# Nanobody variants against a bacterial DUF4031 domain-containing protein

Target, a DUF4031 domain-containing protein: MAVYVDAAIWKWAGHLWCHLLADNTDELHRFAAELGIKRSSYQGPPKTSAPHYDITGFERDRAVRLGAIECSREQIVAIFRRVRVPNGKSKR

Starting nanobody, numbered sequentially along the chain: EVQLVESGGGLVQPGRSLTLSCAASGFTFSNRGVGWYRQAPGKQRELVAAIKNDYYDYADSVKGRFTISRDNAKNSIYLQMNSLRPEDTALYYCAAADDIHLKIYWGQGTQVTVSS

Predicted starting complex, target first:
């Protein structure tokens, strides 16, 4: 039961971005709420196959202080594969 | 398959306005990095305007004249270009980020020419 972040290296719209993932969707939403991230920012099936949030570098720093595990690129890809839902159905 | 289709370019006189549109298929713009870039002859492609979630960014050269917007229901983004100048002449590209796979999808571009 863990929450994960990768490096904030994607620059878009004036910010650096990374991904926030969790072992299950309930953990993901609860952790995002603790970060102050709006539920409307959630990305998951059918829009994307893997439940996640995109967060800024500032939000990433807070996530790590709250216990999120910092992952390499290879580790985050493996987590994406583990949590994705075929055919776009949501894991709630 | 991701496809981005731009429209709305053309030849206009200085001081006039144009609206560019970009519709996506195979990709949802909502909460994703999307935007407009442009490339003039002999120059590098440069940012014009971008959106991700609730964050917006504009090139200094277009602030106050250009406005990017998003219509999630139509899976489309727009660029309203007011007070056009000859230096705005360029091929304008719709762009969308796939930050999971570290790639950018590009449309084919729509030409904007501002000339007397």
């Amino acid at each position: 039961m863990a929450v994960y972040v990768d490096a904030a290296i994607w620059k878009w719209a004036g910010h650096l971005w990374c991904h926030l993932l969790a072992d299950n969707t309930d953990e993901l939403h609860r952790f995002a709420a603790e970060l102050g991230i709006k539920r409307s920012s959630y990305q998951g099936p059918p829009k994307t196959s893997a439940p996640h949030y995109d967060i800024t570098g500032f939000e990433r720093d807070r996530a790590v202080r709250l216990g999120a595990i910092e992952c390499s690129r290879e580790q985050i890809v493996a987590i994406f594969r583990r949590v994705r839902v075929p055919n776009g159905k949501s894991k709630r | 398959e991701v496809q981005l289709v731009e429209s709305g370019g053309g030849l206009v006189q200085p001081g006039r306005s144009l609206t560019l549109s970009c519709a996506a298929s195979g990709f949802t713009f909502s909460n994703r990095g999307v935007g407009w870039y442009r490339q003039a002859p002999g120059k590098q492609r440069e940012l014009v305007a971008a959106i991700k979630n609730d964050y917006y960014d504009y090139a200094d050269s277009v602030k106050g004249r250009f406005t990017i917007s998003r219509d999630n229901a139509k899976n489309s983004i727009y660029l309203q270009m007011n007070s056009l100048r000859p230096e705005d002449t360029a091929l304008y590209y719709c762009a969308a980020a796939d930050d999971i796979h570290l790639k950018i999808y590009w449309g084919q571009g729509t030409q904007v020419t501002v000339s007397s």

All structures and outcomes here are computed predictions, and none is measured.

## The CDR1 and CDR2 contacts

The first design combines N31G and K52F. Binder Asn31 hydrogen-bonds to target Ser40 and Gln43 and rests against Ser41. Binder Lys52 lies along target Trp12 and Trp17 and forms a salt bridge with target Asp54. Scored against the target, the variant shows a predicted loss in affinity, so the start remains the running best. Gly31 only grazes Gln43, while Phe52 adds target Trp10 but cannot form the salt bridge. Losing the asparagine's bonds is a plausible cause, though neither swap is tested alone.

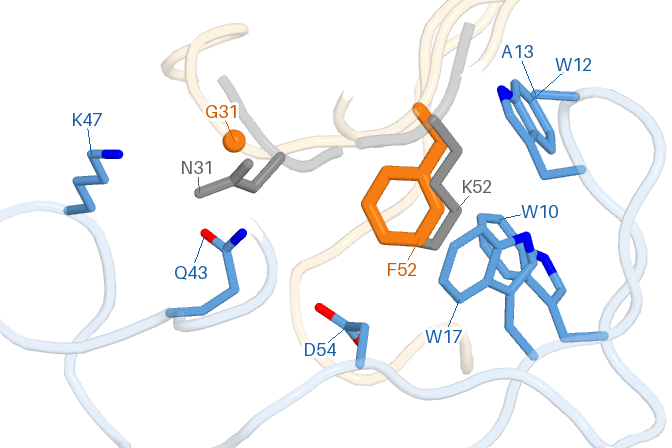
K52F and N31G near target Trp10, Trp12, Trp17, Gln43 and Asp54, with old side chains gray, new ones orange and target residues blue. Dashes in these pictures mark polar contacts in a single prediction; the discussion ignores those that don't recur across predictions.

Next come G35D and K52L. Binder Gly35 lightly brushes target Trp12, and Lys52 pairs with target Asp54. Under these swaps, predicted binding is far worse, and both are dropped. The model cannot place the variant reliably. One possibility is that a charged side chain does not fit where glycine sits beside Trp12.

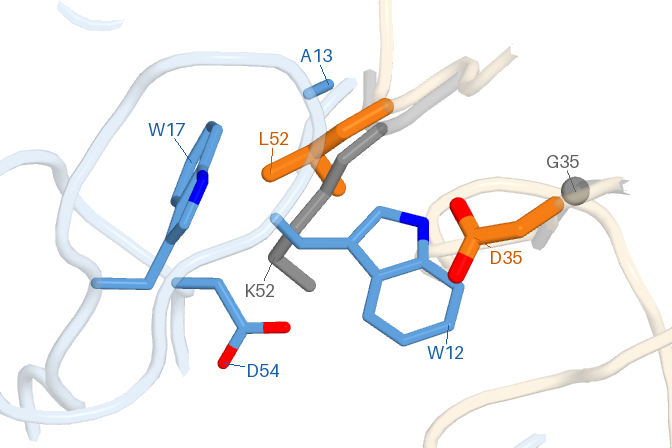
K52L and G35D laid onto the earlier pose, with target Trp12, Ala13, Trp17 and Asp54.

## CDR3, CDR2 and the target's tryptophans

N53G and D99Y replace binder Asn53, which touches target Trp17, and binder Asp99, which touches target Trp10 near the like charge of target Asp54. By the model's reckoning, this variant is a weaker binder than the running best. Tyr99 reaches target Trp10, Trp12, Trp17, His19 and Asp54, but Gly53 keeps no lasting contact, and binder Asn31 loses its backbone bond to target Gln43. These losses may outweigh what the ring adds.

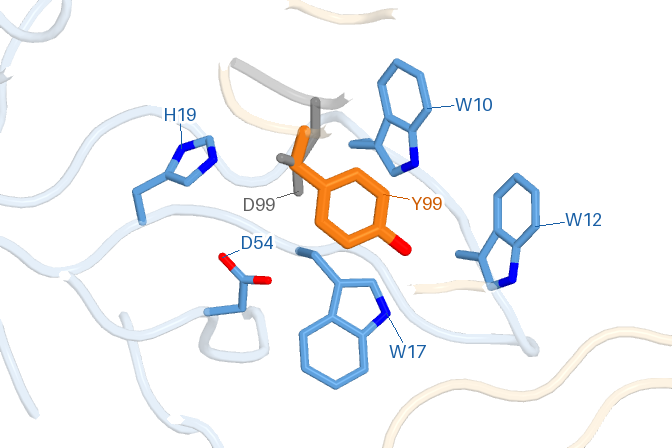
D99Y among target Trp10, Trp12, Trp17, His19 and Asp54.

T28S and I100D alter binder Thr28, which skims target Lys47, and binder Ile100, which leans on target Phe80. The computed result is a gain in affinity, and this design becomes the running best. Ser28 still skims Lys47, and Asp100 only grazes target His19. Neighboring binder His101, however, now meets target Trp10 and His19, with a backbone hydrogen bond to Trp10. CDR3 may settle better without the Phe80 contact, although the credit cannot be divided between the swaps.

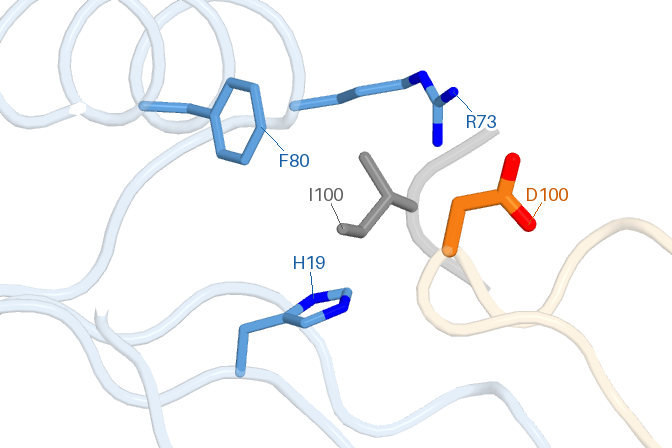
I100D with target His19, Arg73 and Phe80.

I51A and D57H both fall in CDR2. Binder Ile51 bonds to target Trp12 through its backbone, and binder Asp57 touches target Ala13. With this pair, modelled binding is worse, and the running best stands. Ala51 keeps the bond and His57 touches target Ala13 and Gly14, so the contacts do not explain the loss.

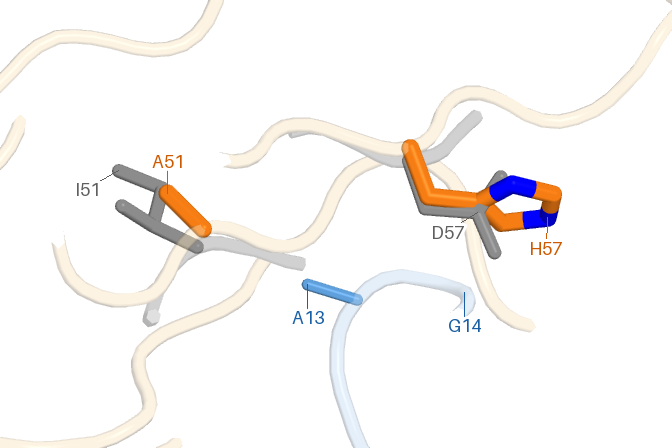
D57H and I51A beside target Ala13 and Gly14.

The next design carries N53T and H101M. Binder Asn53 sits against target Trp17, while binder His101 contacts target Trp10, His19 and Asp54, hydrogen-bonding to Trp10 and Asp54. The model rates it a far weaker binder than the running best. Met101 touches target Trp10 and Trp12 without those bonds, Thr53 shifts to target Ser41, and binder Asn31 loses part of its hold. Methionine probably cannot fill histidine's polar role, and the disturbance seems to extend to CDR1.

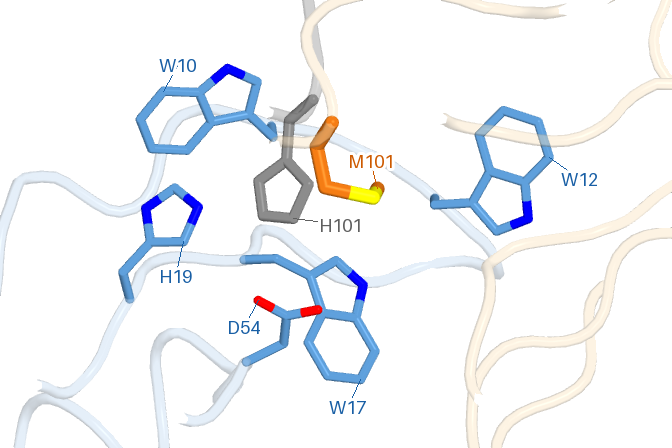
H101M with target Trp10, Trp12, Trp17, His19 and Asp54.

## Around target Ser40 to Gln43 and Trp12

N31E is paired with Y55S. Binder Asn31 now hydrogen-bonds to the backbone of target Ser40 and Tyr42, and to Gln43 through its own backbone. Binder Tyr55 covers target His15, Trp17 and Thr56 and bonds to Glu59. Scored against the target, the design shows a large predicted loss in affinity and is set aside. No dependable complex emerges. Glutamate's side chain cannot donate hydrogen bonds as asparagine's does, and serine lacks tyrosine's broad surface, so either could be responsible.

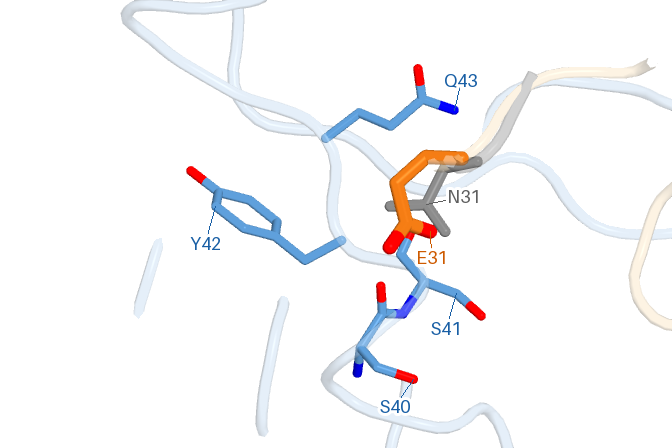
N31E laid onto the earlier pose, beside target Ser40, Ser41, Tyr42 and Gln43.

N31V and A95D change the same asparagine, along with binder Ala95, which has only glancing contact with target Trp12. Under these swaps, binding is expected to be far worse, and neither is kept. The binder's placement is uncertain. Valine has no side-chain hydrogen bonds to offer, and a charge at the base of CDR3 may also unsettle the loop.

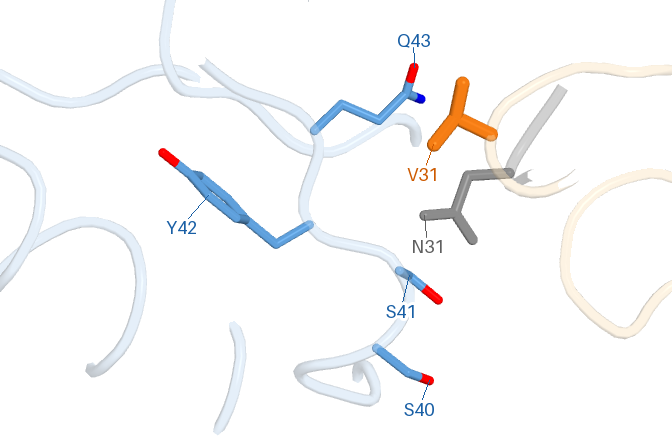
N31V superimposed on the earlier pose, with target Ser40 to Gln43.

D57I and D99F make two binder aspartates hydrophobic: Asp57 touches target Ala13, and Asp99 now touches target Thr48. By the model's reckoning, the variant binds far more weakly than the running best. Ile57 just brushes target Ala13 and His15, while Phe99 reaches target Trp10, Trp12, Trp17 and Asp54. Binder Val34 loses its backbone bond to Trp12, and binder Asn31 loses its close fit with target Ser41 and Gln43. As with tyrosine, a ring at position 99 may gain its contacts by displacing others.

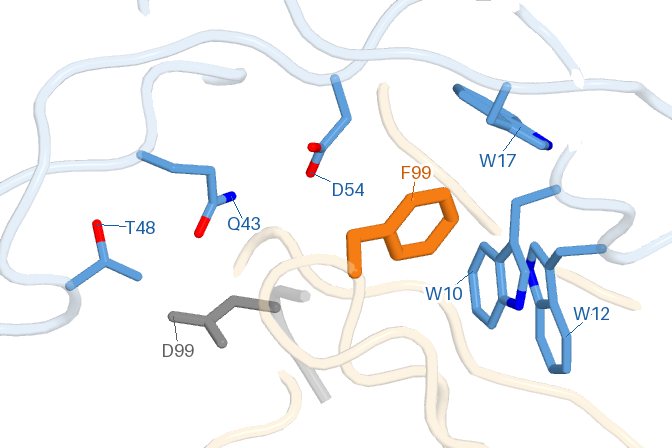
D99F with target Trp10, Trp12, Trp17, Gln43, Thr48 and Asp54.

I51P and I104L both concern target Trp12, which binder Ile51 holds by a backbone hydrogen bond and binder Ile104 lies against. The prediction is a large loss in affinity, leaving the running best unchanged. The model finds no trustworthy arrangement. Proline restricts the backbone and lacks an amide hydrogen, so it may disrupt the geometry that bond needs.

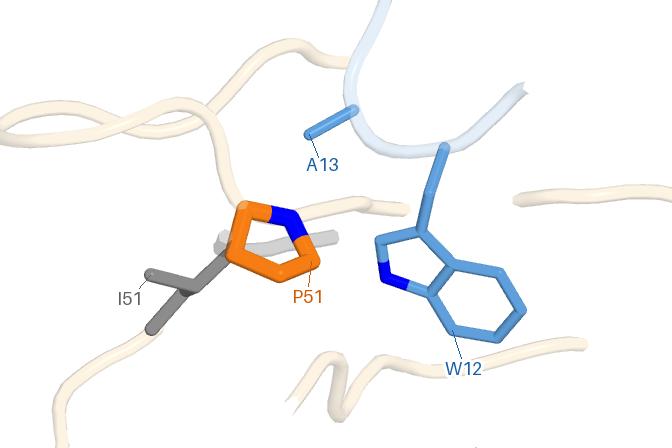
I51P laid onto the earlier pose, near target Trp12 and Ala13.

N31F and A50L enlarge binder Asn31, which lines target Ser40 to Gln43, and binder Ala50, which nestles against target Trp12 and Ala13. With both swaps, computed binding is far worse, and the design is dropped. Its contacts cannot be read with confidence. Crowding at either site is plausible, on top of losing the asparagine's amide.

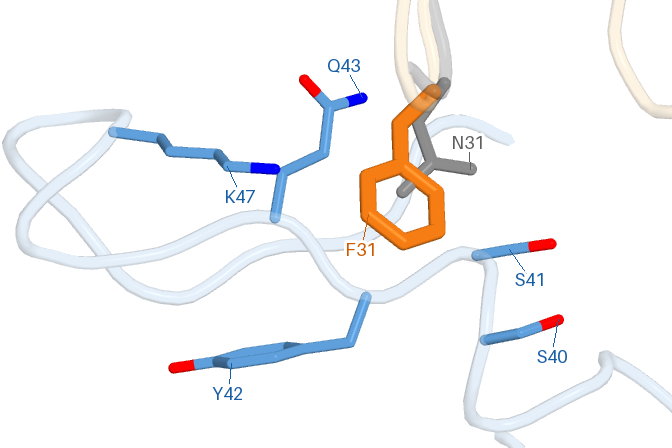
N31F overlaid on the earlier pose, with target Ser40 to Gln43 and Lys47.

## The target's lysines and aromatic patch

S28W comes with K52L. Binder Ser28 scarcely reaches target Lys47, and binder Lys52 contacts target Trp10 and Trp17 while salt-bridging target Asp54. The model rates this variant a stronger binder than the running best, which it replaces. Trp28 now lies against Lys47, and Leu52 keeps the lysine's neighbors without its charge. An indole suits a lysine side chain and leucine suits tryptophan faces, so either swap may help. The salt bridge appears dispensable, which points to G35D as the likelier problem in the earlier K52L design.

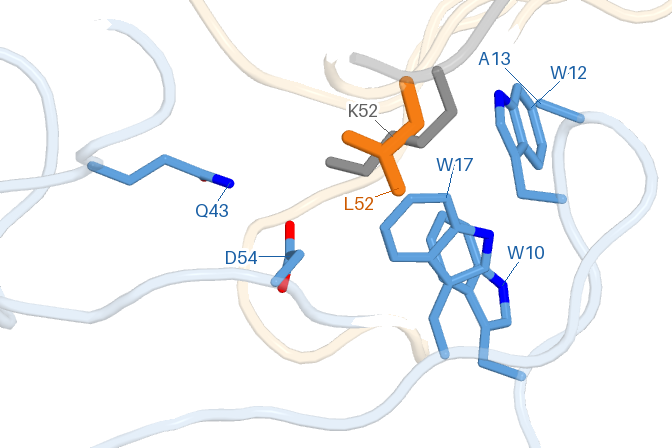
K52L among target Trp10, Trp12, Trp17 and Asp54.

N31Y and D54Q replace binder Asn31, still bonded along target Ser40 to Gln43, and the binder's own Asp54, which forms a salt bridge with target Lys38. Scored against the target, the pair gives a predicted loss in affinity and is not kept. Tyr31 touches target Ser40, Gln43 and Lys47 and retains the backbone bond to Gln43, but loses the bonds to Ser40 and Tyr42. Gln54 merely grazes target Glu59. The ring probably cannot make up for the missing polar interactions.

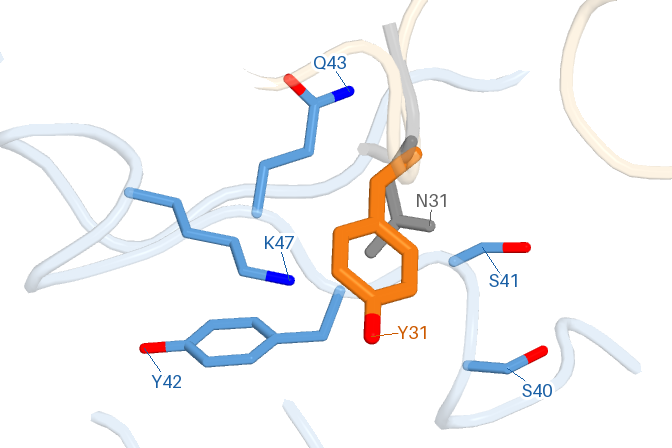
N31Y beside target Ser40 to Gln43 and Lys47.

I51L and D98S change binder Ile51, with its backbone bond to target Trp12, and binder Asp98, which has no consistent partner on the target. Under these swaps, predicted binding is better, and the design becomes the running best. Leu51 keeps the bond, Ser98 still has no partner, and binder Leu52 gains contact with Trp12, while binder Ser30 loses a hydrogen bond to target Lys47. A small adjustment of CDR2 may help, but the contacts give no clear explanation.

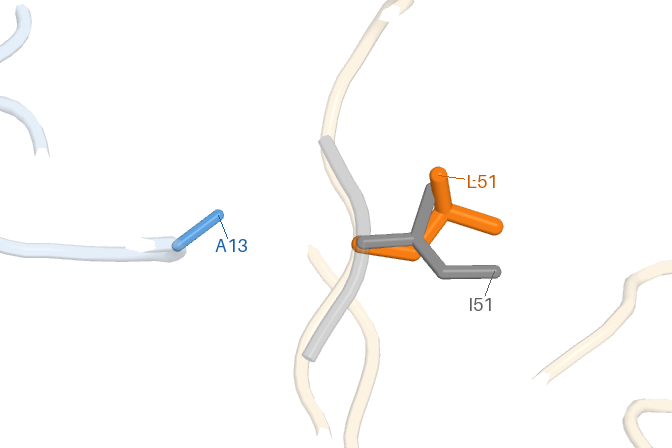
I51L near target Ala13.

A97L and H101V both lie in CDR3. Binder Ala97 touches target Trp10, while binder His101 rests on target Trp10 and His19 and hydrogen-bonds to target His19 and Asp54. By the model's reckoning, this is a far weaker binder than the running best. Leu97 reaches target Trp10 and Trp12, and Val101 stays against Trp10 and His19 but makes neither bond. Together with the H101M design, this suggests that nonpolar contact cannot replace the histidine's bonds, though neither swap is isolated.

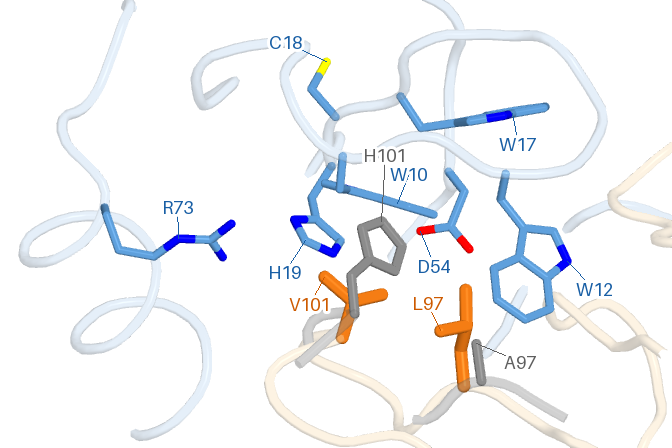
H101V and A97L with target Trp10, Trp12, His19 and Asp54.

Y55L and D99S shorten binder Tyr55, which spans target His15, Trp17 and Thr56, and binder Asp99, which touches target Thr48 and His52 and bonds through its backbone to target His19. The modelled result is a loss in affinity, so the running best stands. Leu55 gives up Thr56, and Ser99 keeps only the backbone bond. Reduced contact at one or both sites is the likely cost.

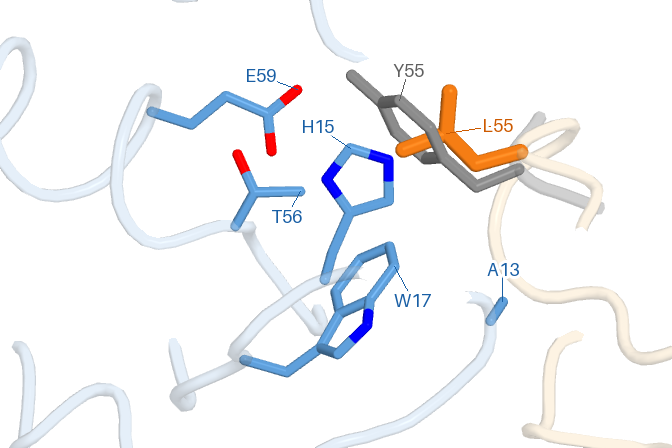
Y55L with target His15, Trp17, Thr56 and Glu59.

## The whole interface

The best design overall carries T28W (by way of serine), I51L, K52L, D98S and I100D. It is predicted to bind far better than the start, with a confidently modelled interface.

Final sequence: EVQLVESGGGLVQPGRSLTLSCAASGFWFSNRGVGWYRQAPGKQRELVAALLNDYYDYADSVKGRFTISRDNAKNSIYLQMNSLRPEDTALYYCAAASDDHLKIYWGQGTQVTVSS

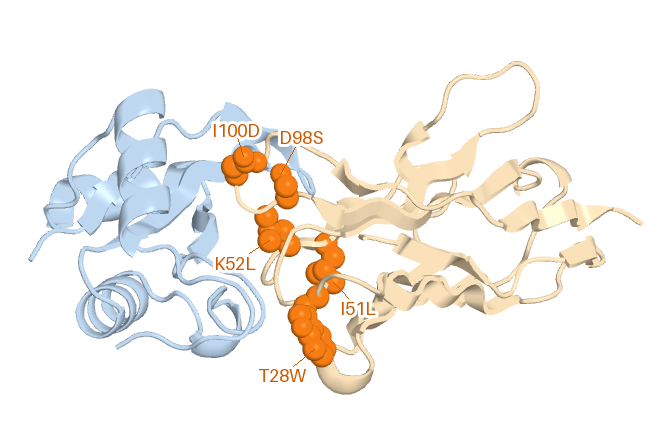
The final complex, with the target pale blue, the binder pale orange and side chains that differ from the start as orange spheres.

Since all swaps come in pairs, preferences at single positions are inferences. The predictions favor a binder with two polar anchors: Asn31, bonding along target Ser40 to Gln43, and His101, bonding to target His19 and Asp54. Around target Trp10, Trp12 and Trp17, they favor aliphatic binder residues, namely Leu52, Ile104 and the small Ala50 and Ala97, with backbone bonds from Val34 and Leu51 to Trp12. Elsewhere they favor aromatic binder Trp28 against target Lys47, binder Tyr55 across target His15, Trp17 and Thr56, and acidic binder Asp54 opposite target Lys38. The best design also keeps binder Asn53 and has aspartate at 57, 99 and 100.

The predictions disfavor replacing either anchor, putting a ring at binder position 99 or proline at 51, and adding bulk or charge at the small binder positions 35, 50, 95 and 97. Extra hydrophobic contact does not appear to pay when it costs the anchors their hold.